A largely helical protein surface crowded with glutamate, lysine and arginine poses a difficult chemical problem: a binder must repay the cost of stripping water from charged groups while covering the nonpolar patches between them. Such a site on antibiotic biosynthesis monooxygenase was the target for a series of variants of a 125-residue nanobody. All structures and binding outcomes described here were computed rather than measured.

Target sequence: MYIVGISIYVKEEFREAFIKETLENAKNTRQEPLNLRFDVPQSRDDPNKFFLYEVYKNESGMAAHKETAHYKKWRENVAPMMAKPREGIKYTNLFPETEEAFEAK

Starting nanobody: EVQLLESGGGLVQPGGSLRLSCAASGFTLSKHFMSWVRQAPGKGPEWVSGINTEDGNIYYARSVKGRFTISRDNSKNTLYLQMNSLRAEDTAVYYCARFSDREFPSSVWDLYDYRGQGTLVTVSS

Modelled complex:
């Protein structure tokens, strides 16, 4: 699996717009054949801080995601909303080990 | 070759209005995310507004929301900024800029691959 965690910090004036755009991107991303998970937690301590947890079947899934209209719209709209550059880290799945286990129960 | 040419700046009194234009050449303006960015003397660049190609979502910086309107005319390949109720703090050089998908911007300018020379707006009594 291809796993990425993205840390995002938004300007307060754009918090609600960021949530709107990101939830739309998340819903559309969940329809992609190679996306296994797309979670959008908001920090309890800082409402302007978010984490995107994304799981794709493989690197081709992430590459296909970046070519979608909904990703490109999201990227363009949210770029000026960032308080600082977003940070992405790639992960290896230690648990769960299988694709089926990443699907929602 | 890509070119962006801003015009319509000038001297205006507080409460006045100006309309800025940005003529684009060398590319189709409606196929790109376009923004207005301003820079006041001695300050860093400030994003003002942007217009997306896809669903027409339009966002404004809080400092200009309700006073400024971004628009475009695709038949003229031109971007506009209507500025109403101008204030002294709106004094800046205004730039038209084309969004680039750069992953690690260090400043507002790093978001863009092209910008014009800018047009000066001065709001003074």
């Amino acid at each position: 699996m291809y796993i990425v965690g993205i840390s995002i910090y938004v300007k307060e004036e754009f918090r609600e717009a960021f949530i709107k755009e990101t939830l739309e991107n998340a819903k559309n991303t969940r329809q992609e054949p190679l996306n296994l998970r797309f979670d959008v937690p908001q920090s309890r301590d800082d409402p302007n801080k978010f984490f995107l947890y994304e799981v794709y079947k493989n690197e081709s899934g992430m590459a296909a995601h970046k070519e979608t209209a909904h990703y490109k719209k999201w990227r363009e709209n949210v770029a000026p909303m960032m308080a600082k550059p977003r940070e992405g880290i790639k992960y290896t799945n230690l648990f769960p080990e299988t694709e089926e286990a990443f699907e929602a129960k | 070759e890509v070119q962006l040419l801003e015009s319509g700046g000038g001297l205006v009194q507080p409460g006045g209005s100006l309309r800025l234009s940005c003529a684009a050449s060398g590319f189709t303006l409606s196929k790109h995310f376009m923004s207005w960015v301003r820079q006041a003397p001695g300050k860093g660049p400030e994003w003002v507004s942007g217009i997306n190609t896809e669903d027409g979502n339009i966002y404004y910086a809080r400092s200009v929301k309700g006073r400024f309107t971004i628009s475009r005319d695709n038949s003229k390949n031109t971007l506009y900024l209507q500025m109403n109720s101008l204030r002294a703090e709106d004094t800046a050089v205004y730039y038209c800029a084309r969004f680039s998908d750069r992953e690690f911007p260090s400043s507002v300018w790093d978001l863009y691959d092209y910008r014009g020379q800018g047009t000066l707006v001065t709001v003074s009594s």

Numbering is sequential along each chain, not by antibody convention, and all edits refer to the nanobody.

## Mutant 1: D55N and Y59K

D55N replaced a CDR2 aspartate salt-bridged to target Lys73, and Y59K a tyrosine that lay against target Ala17, Glu21, Asn77 and Met81 and hydrogen-bonded to Glu21. Upon these edits, the complex was predicted to form far less readily. No reliable pose emerged; either lost interaction could have been responsible.

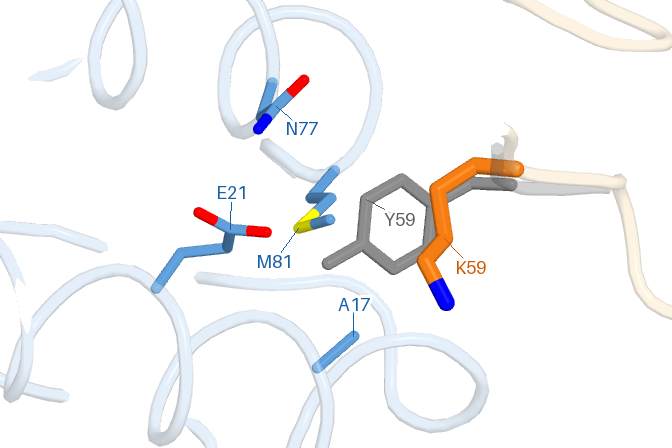
Y59K overlaid on the earlier pose beside target Ala17, Glu21, Asn77 and Met81 (old side chain gray, new orange, target blue). Only one of the repeated predictions is pictured each time, with dashes for its possible hydrogen bonds; the text follows the consensus of the predictions, so the two can differ.

## Mutant 2: T53S and D55N

T53S trimmed a threonine that grazed target Glu76, while D55N again neutralized the partner of target Lys73. Introduced into the starting design, the pair severely impaired predicted binding. The nanobody could not be placed confidently, and the recurrence of D55N suggested, without proving, that the salt bridge mattered.

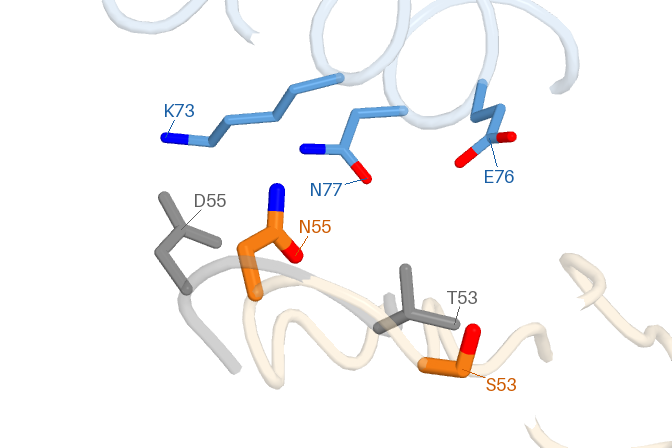
D55N and T53S beside target Lys73, Glu76 and Asn77.

## Mutant 3: N57W and F99W

N57W replaced an asparagine hydrogen-bonded to target Glu21, and F99W enlarged a CDR3 ring resting on target Arg75, Glu76 and Ala79. This mutant was predicted to bind far less strongly than the start. Its pose was uncertain; perhaps one or both indoles were too bulky.

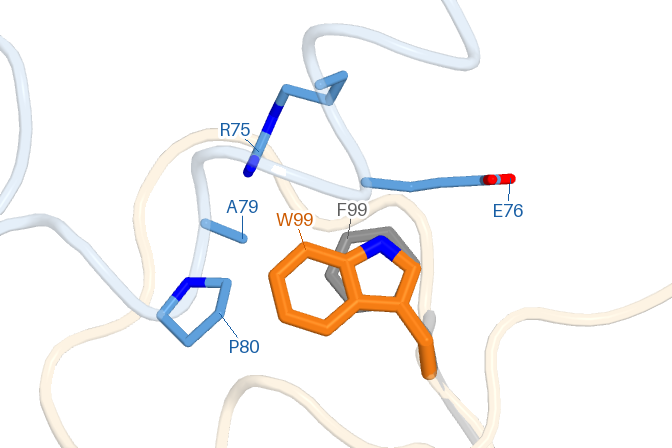
F99W overlaid on the earlier pose near target Arg75, Glu76 and Ala79.

## Mutant 4: F33Q and Y59N

F33Q and Y59N substituted amides for the CDR1 ring against target Glu76 and the tyrosine spanning target Glu21 and Met81. The modelled interaction lost much of its strength. No dependable structure resulted, although asparagine seemed too short to replace the tyrosine's contacts.

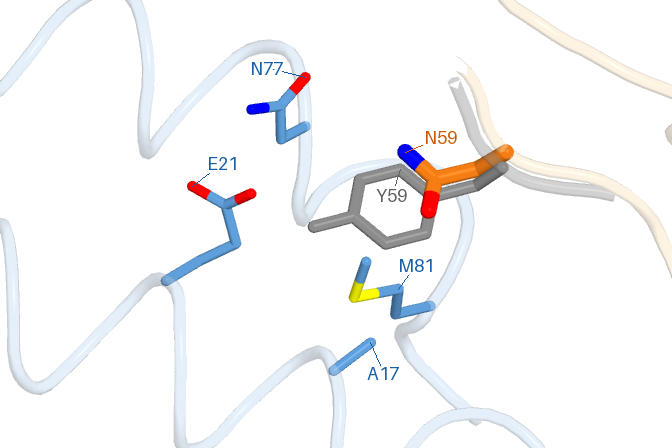
Y59N overlaid on the earlier pose near target Glu21 and Met81.

## Mutant 5: N52W and Y59G

N52W replaced an asparagine hydrogen-bonded to target Glu76 and Asn77, and Y59G deleted the ring beside target Met81. With both edits, the computed complex formed far less readily. The binding geometry was unresolved, leaving crowding and lost packing as plausible causes.

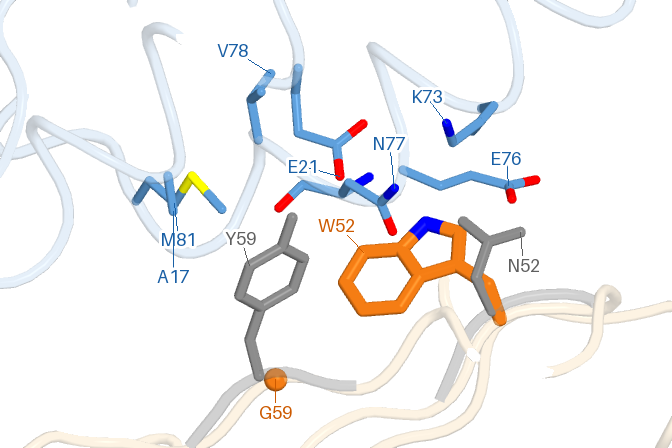
N52W and Y59G overlaid on the earlier pose near target Glu21, Glu76, Asn77 and Met81.

## Mutant 6: Y59P and P105L

Y59P removed the tyrosine bonded to target Glu21, and P105L altered a proline that skimmed target Pro85. Together they sharply weakened predicted binding. No credible pose remained, as in every mutant lacking Tyr59, although that residue was never edited alone.

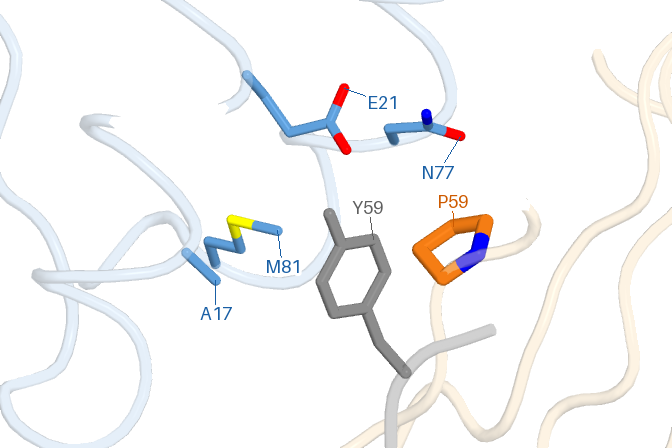
Y59P beside target Ala17, Glu21, Asn77 and Met81.

## Mutant 7: F33G

F33G removed the phenyl ring pressed against target Glu76. The mutant was predicted to bind far more strongly than the start and became the best design so far. Gly33 scarcely reached Glu76, but binder Thr53 now hydrogen-bonded to that glutamate through both backbone and side chain, and binder Asn52 bonded to the backbone of target Lys73. The ring had probably kept the carboxylate from these better polar partners.

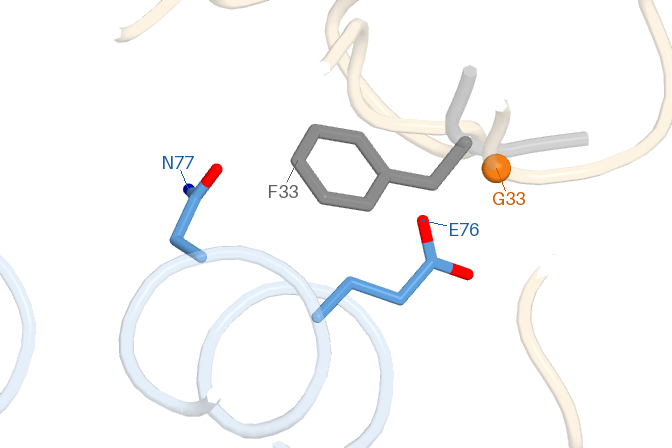
F33G beside target Glu76 and Asn77.

## Mutant 8: N52I and S100W

With Gly33 retained, N52I replaced the amide bonded to target Lys73 and Asn77, and S100W enlarged a serine that brushed target Arg75. The computed interaction was much weaker than in the best design so far. No pose was trustworthy; isoleucine's side chain cannot form hydrogen bonds, and tryptophan may have crowded CDR3.

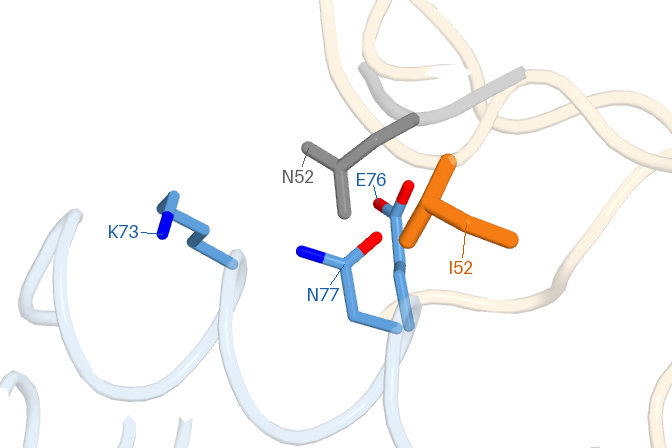
N52I overlaid on the earlier pose near target Lys73, Glu76 and Asn77.

## Mutant 9: E54I and N57K

E54I replaced a glutamate lying against target Lys73, and N57K an asparagine by now only marginally touching target Glu21, Lys73 and Asn77. Upon these edits, the complex was predicted to form more readily, and both were carried forward. Ile54 kept the Lys73 contact, while Lys57 formed a salt bridge with Glu21 despite the nearby positive charge of target Lys20. The new ion pair, nonpolar packing along Lys73, or both may have helped.

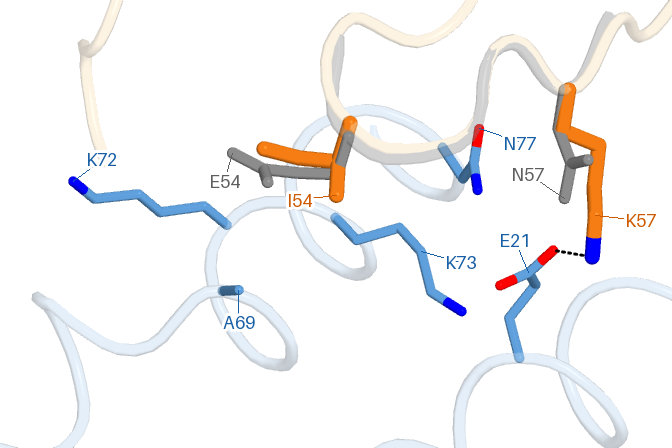
N57K and E54I beside target Glu21, Lys72 and Lys73.

## Mutant 10: F99L and F104Y

F99L removed the ring on target Arg75, Glu76 and Ala79, and F104Y added a hydroxyl to the ring on target Arg86 and Gly88. Swapped into the best design so far, they left predicted binding about the same and were not kept. Leu99 touched only Glu76, whereas Tyr104 preserved its contacts, suggesting some tolerance at both positions.

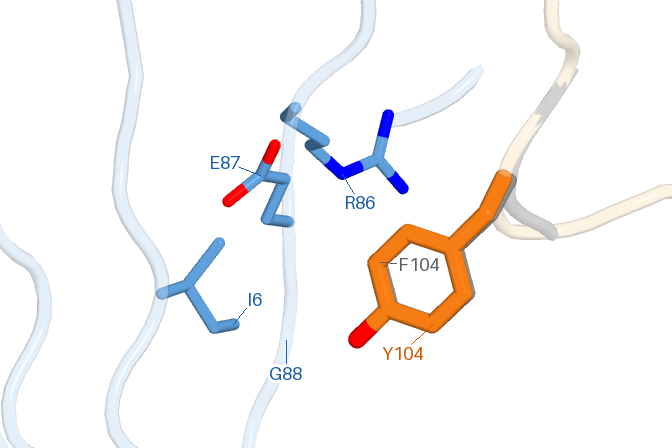
F104Y beside target Arg86, Glu87 and Gly88.

## Mutant 11: G33N and L111S

G33N added a side chain where glycine hardly met target Glu76, and L111S shortened a leucine resting on target Ala79. The mutant was expected to bind far less strongly than the best design so far. Asn33 pressed against Glu76, and Ser111 made no lasting contact. Renewed crowding or lost hydrophobic packing could have explained the decline.

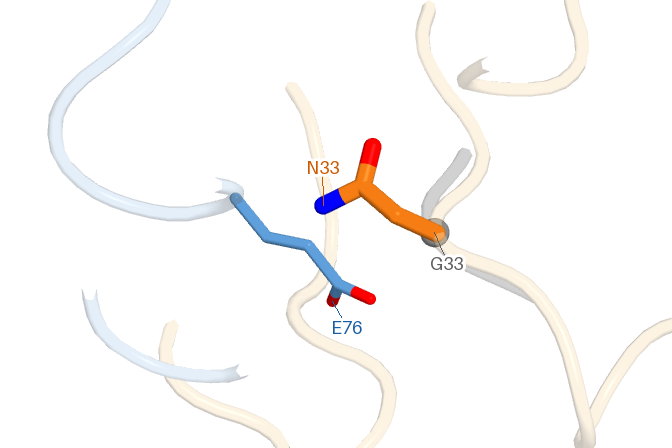
G33N beside target Glu76.

## Mutant 12: F99M and S100A

F99M replaced the ring over target Arg75, Glu76 and Ala79, and S100A a serine whose backbone now bonded to Arg75. The modelled interaction roughly kept its strength, and neither edit was retained. Met99 touched only Glu76, and binder residues 100 and 102 both lost their backbone bonds to Arg75. The contacts did not explain why this cost so little.

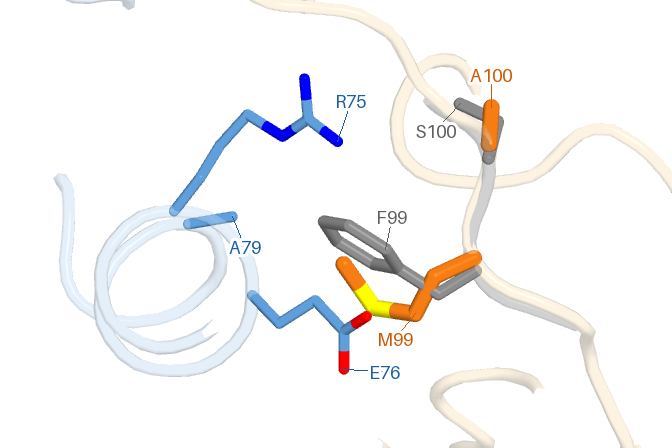
F99M and S100A beside target Arg75, Glu76 and Ala79.

## Mutant 13: N52E and T53R

N52E and T53R put charges in place of the asparagine bonded to target Lys73 and Asn77 and the threonine bonded to target Glu76. The predicted complex then formed far less readily. It had no well-defined pose, and the longer side chains presumably disrupted the compact hydrogen-bond network.

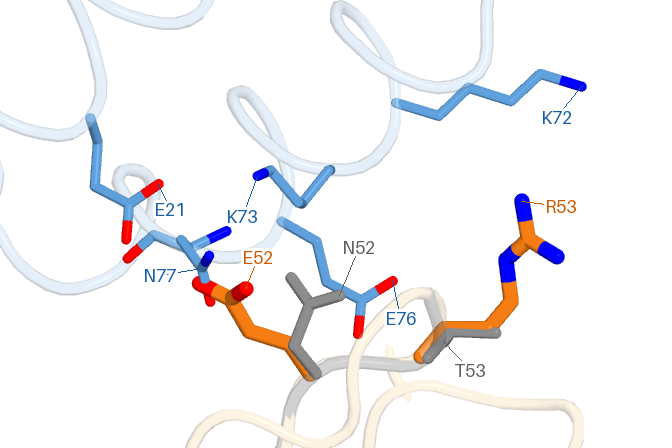
N52E and T53R overlaid on the earlier pose near target Lys73, Glu76 and Asn77.

## Mutant 14: N52T and I54M

N52T shortened the hydrogen-bonding partner of target Lys73 and Asn77, and I54M lengthened the residue lying against Lys73. The pair greatly impaired computed binding. Thr52 touched target Glu76 and Asn77 without hydrogen bonding, and binder Tyr59 and Arg62 lost their bonds to target Glu21 and Glu13. New bonds from the Met54 backbone to Glu76 and from binder Asp55 to Asn77 apparently could not compensate.

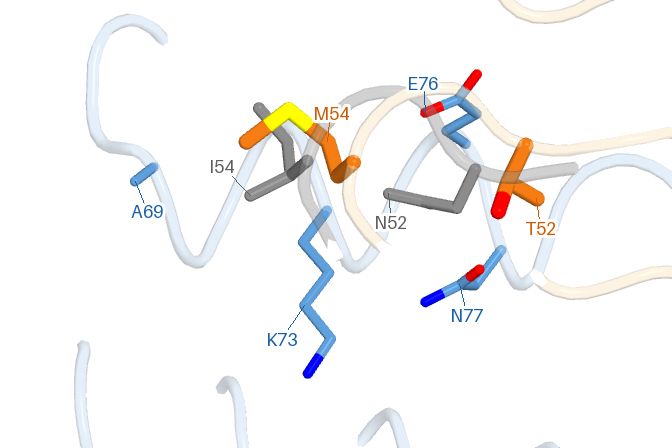
N52T and I54M beside target Lys73, Glu76 and Asn77.

## Mutant 15: S100Q

S100Q lengthened the serine whose backbone bonded to target Arg75. This mutant was predicted to bind about as strongly as the best design so far and was set aside. Gln100 made no persistent target contact, so that bond appeared dispensable.

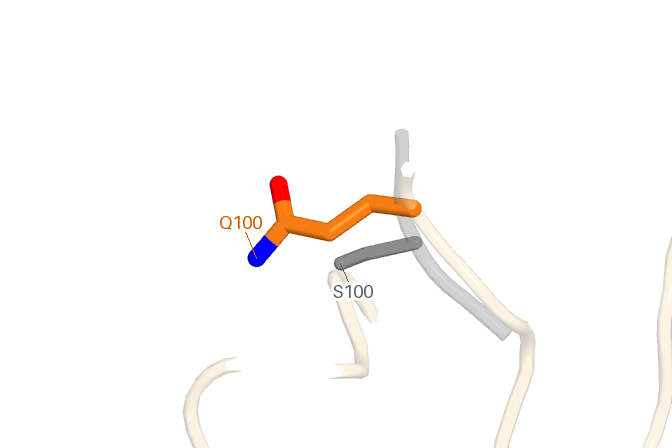
S100Q, with no target residue close enough to be drawn.

## Mutant 16: T53S and S100G

T53S removed a methyl group from the partner of target Glu76, and S100G the side chain from a backbone partner of target Arg75. The modelled interaction gained strength, and this mutant became the best design so far. Both positions kept their hydrogen bonds. Binder Ile54 gained contact with target Ala69 and binder Lys57 no longer sat near target Lys20, although binder Arg62 lost its backbone bond to target Glu13. One or both smaller residues may have let the loops settle more favorably.

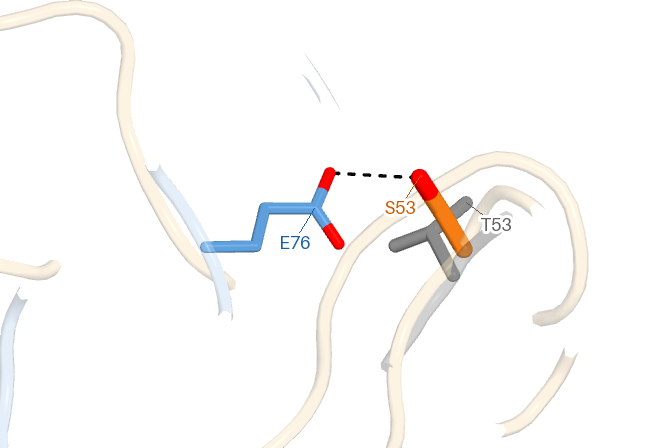
T53S beside target Glu76.

## Mutant 17: L111W

L111W enlarged a leucine that now only brushed target Ala79 and Pro80. Upon this edit, the complex was predicted to form about as readily, and leucine was retained. Trp111 lay against both residues, but the added contact apparently contributed little.

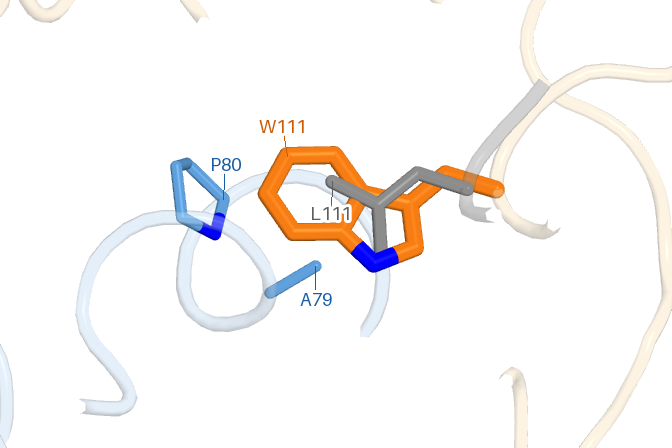
L111W beside target Ala79 and Pro80.

## Preferences of the site

Mutant 16, carrying F33G, T53S, E54I, N57K and S100G, ranked best overall, with a confidently modelled interface and far better predicted binding than the start.

Final sequence: EVQLLESGGGLVQPGGSLRLSCAASGFTLSKHGMSWVRQAPGKGPEWVSGINSIDGKIYYARSVKGRFTISRDNSKNTLYLQMNSLRAEDTAVYYCARFGDREFPSSVWDLYDYRGQGTLVTVSS

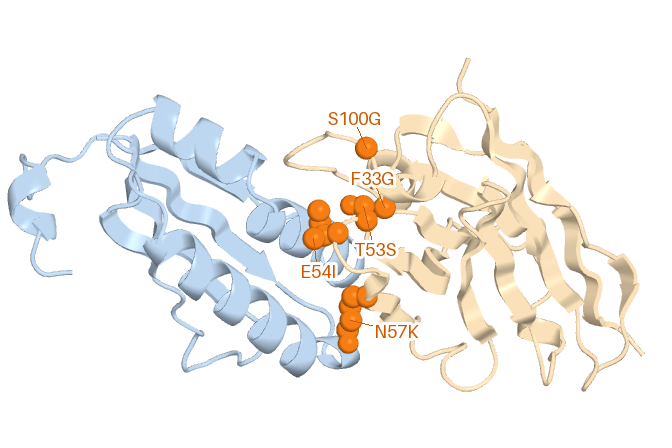
The final complex, with the target pale blue, the nanobody pale orange and side chains differing from the start as orange spheres.

The predictions favored room around target Glu76: glycine at binder position 33, a small hydroxyl side chain at 53, and Asn52 bonding to target Lys73 and Asn77. Around this core, binder Asp55, Arg62 and Glu103 paired with the opposite charges of target Lys73, Glu13 and Lys66, and Ile54 and Lys57 were favored as a pair. Aromatic packing came from binder Trp47 on target Phe14 and Pro80, Tyr59 across target Ala17, Glu21, Asn77 and Met81, and Phe104 on target Arg86 and Gly88.

CDR3 was more permissive, accepting medium-sized hydrophobic residues at 99, glycine, alanine or glutamine at 100, and tryptophan at 111. The predictions disfavored bulk at 33 and, on the evidence of paired edits only, replacement of Asn52, Asp55 or Tyr59, arginine at 53, serine at 111, and tryptophan at 57, 99 or 100.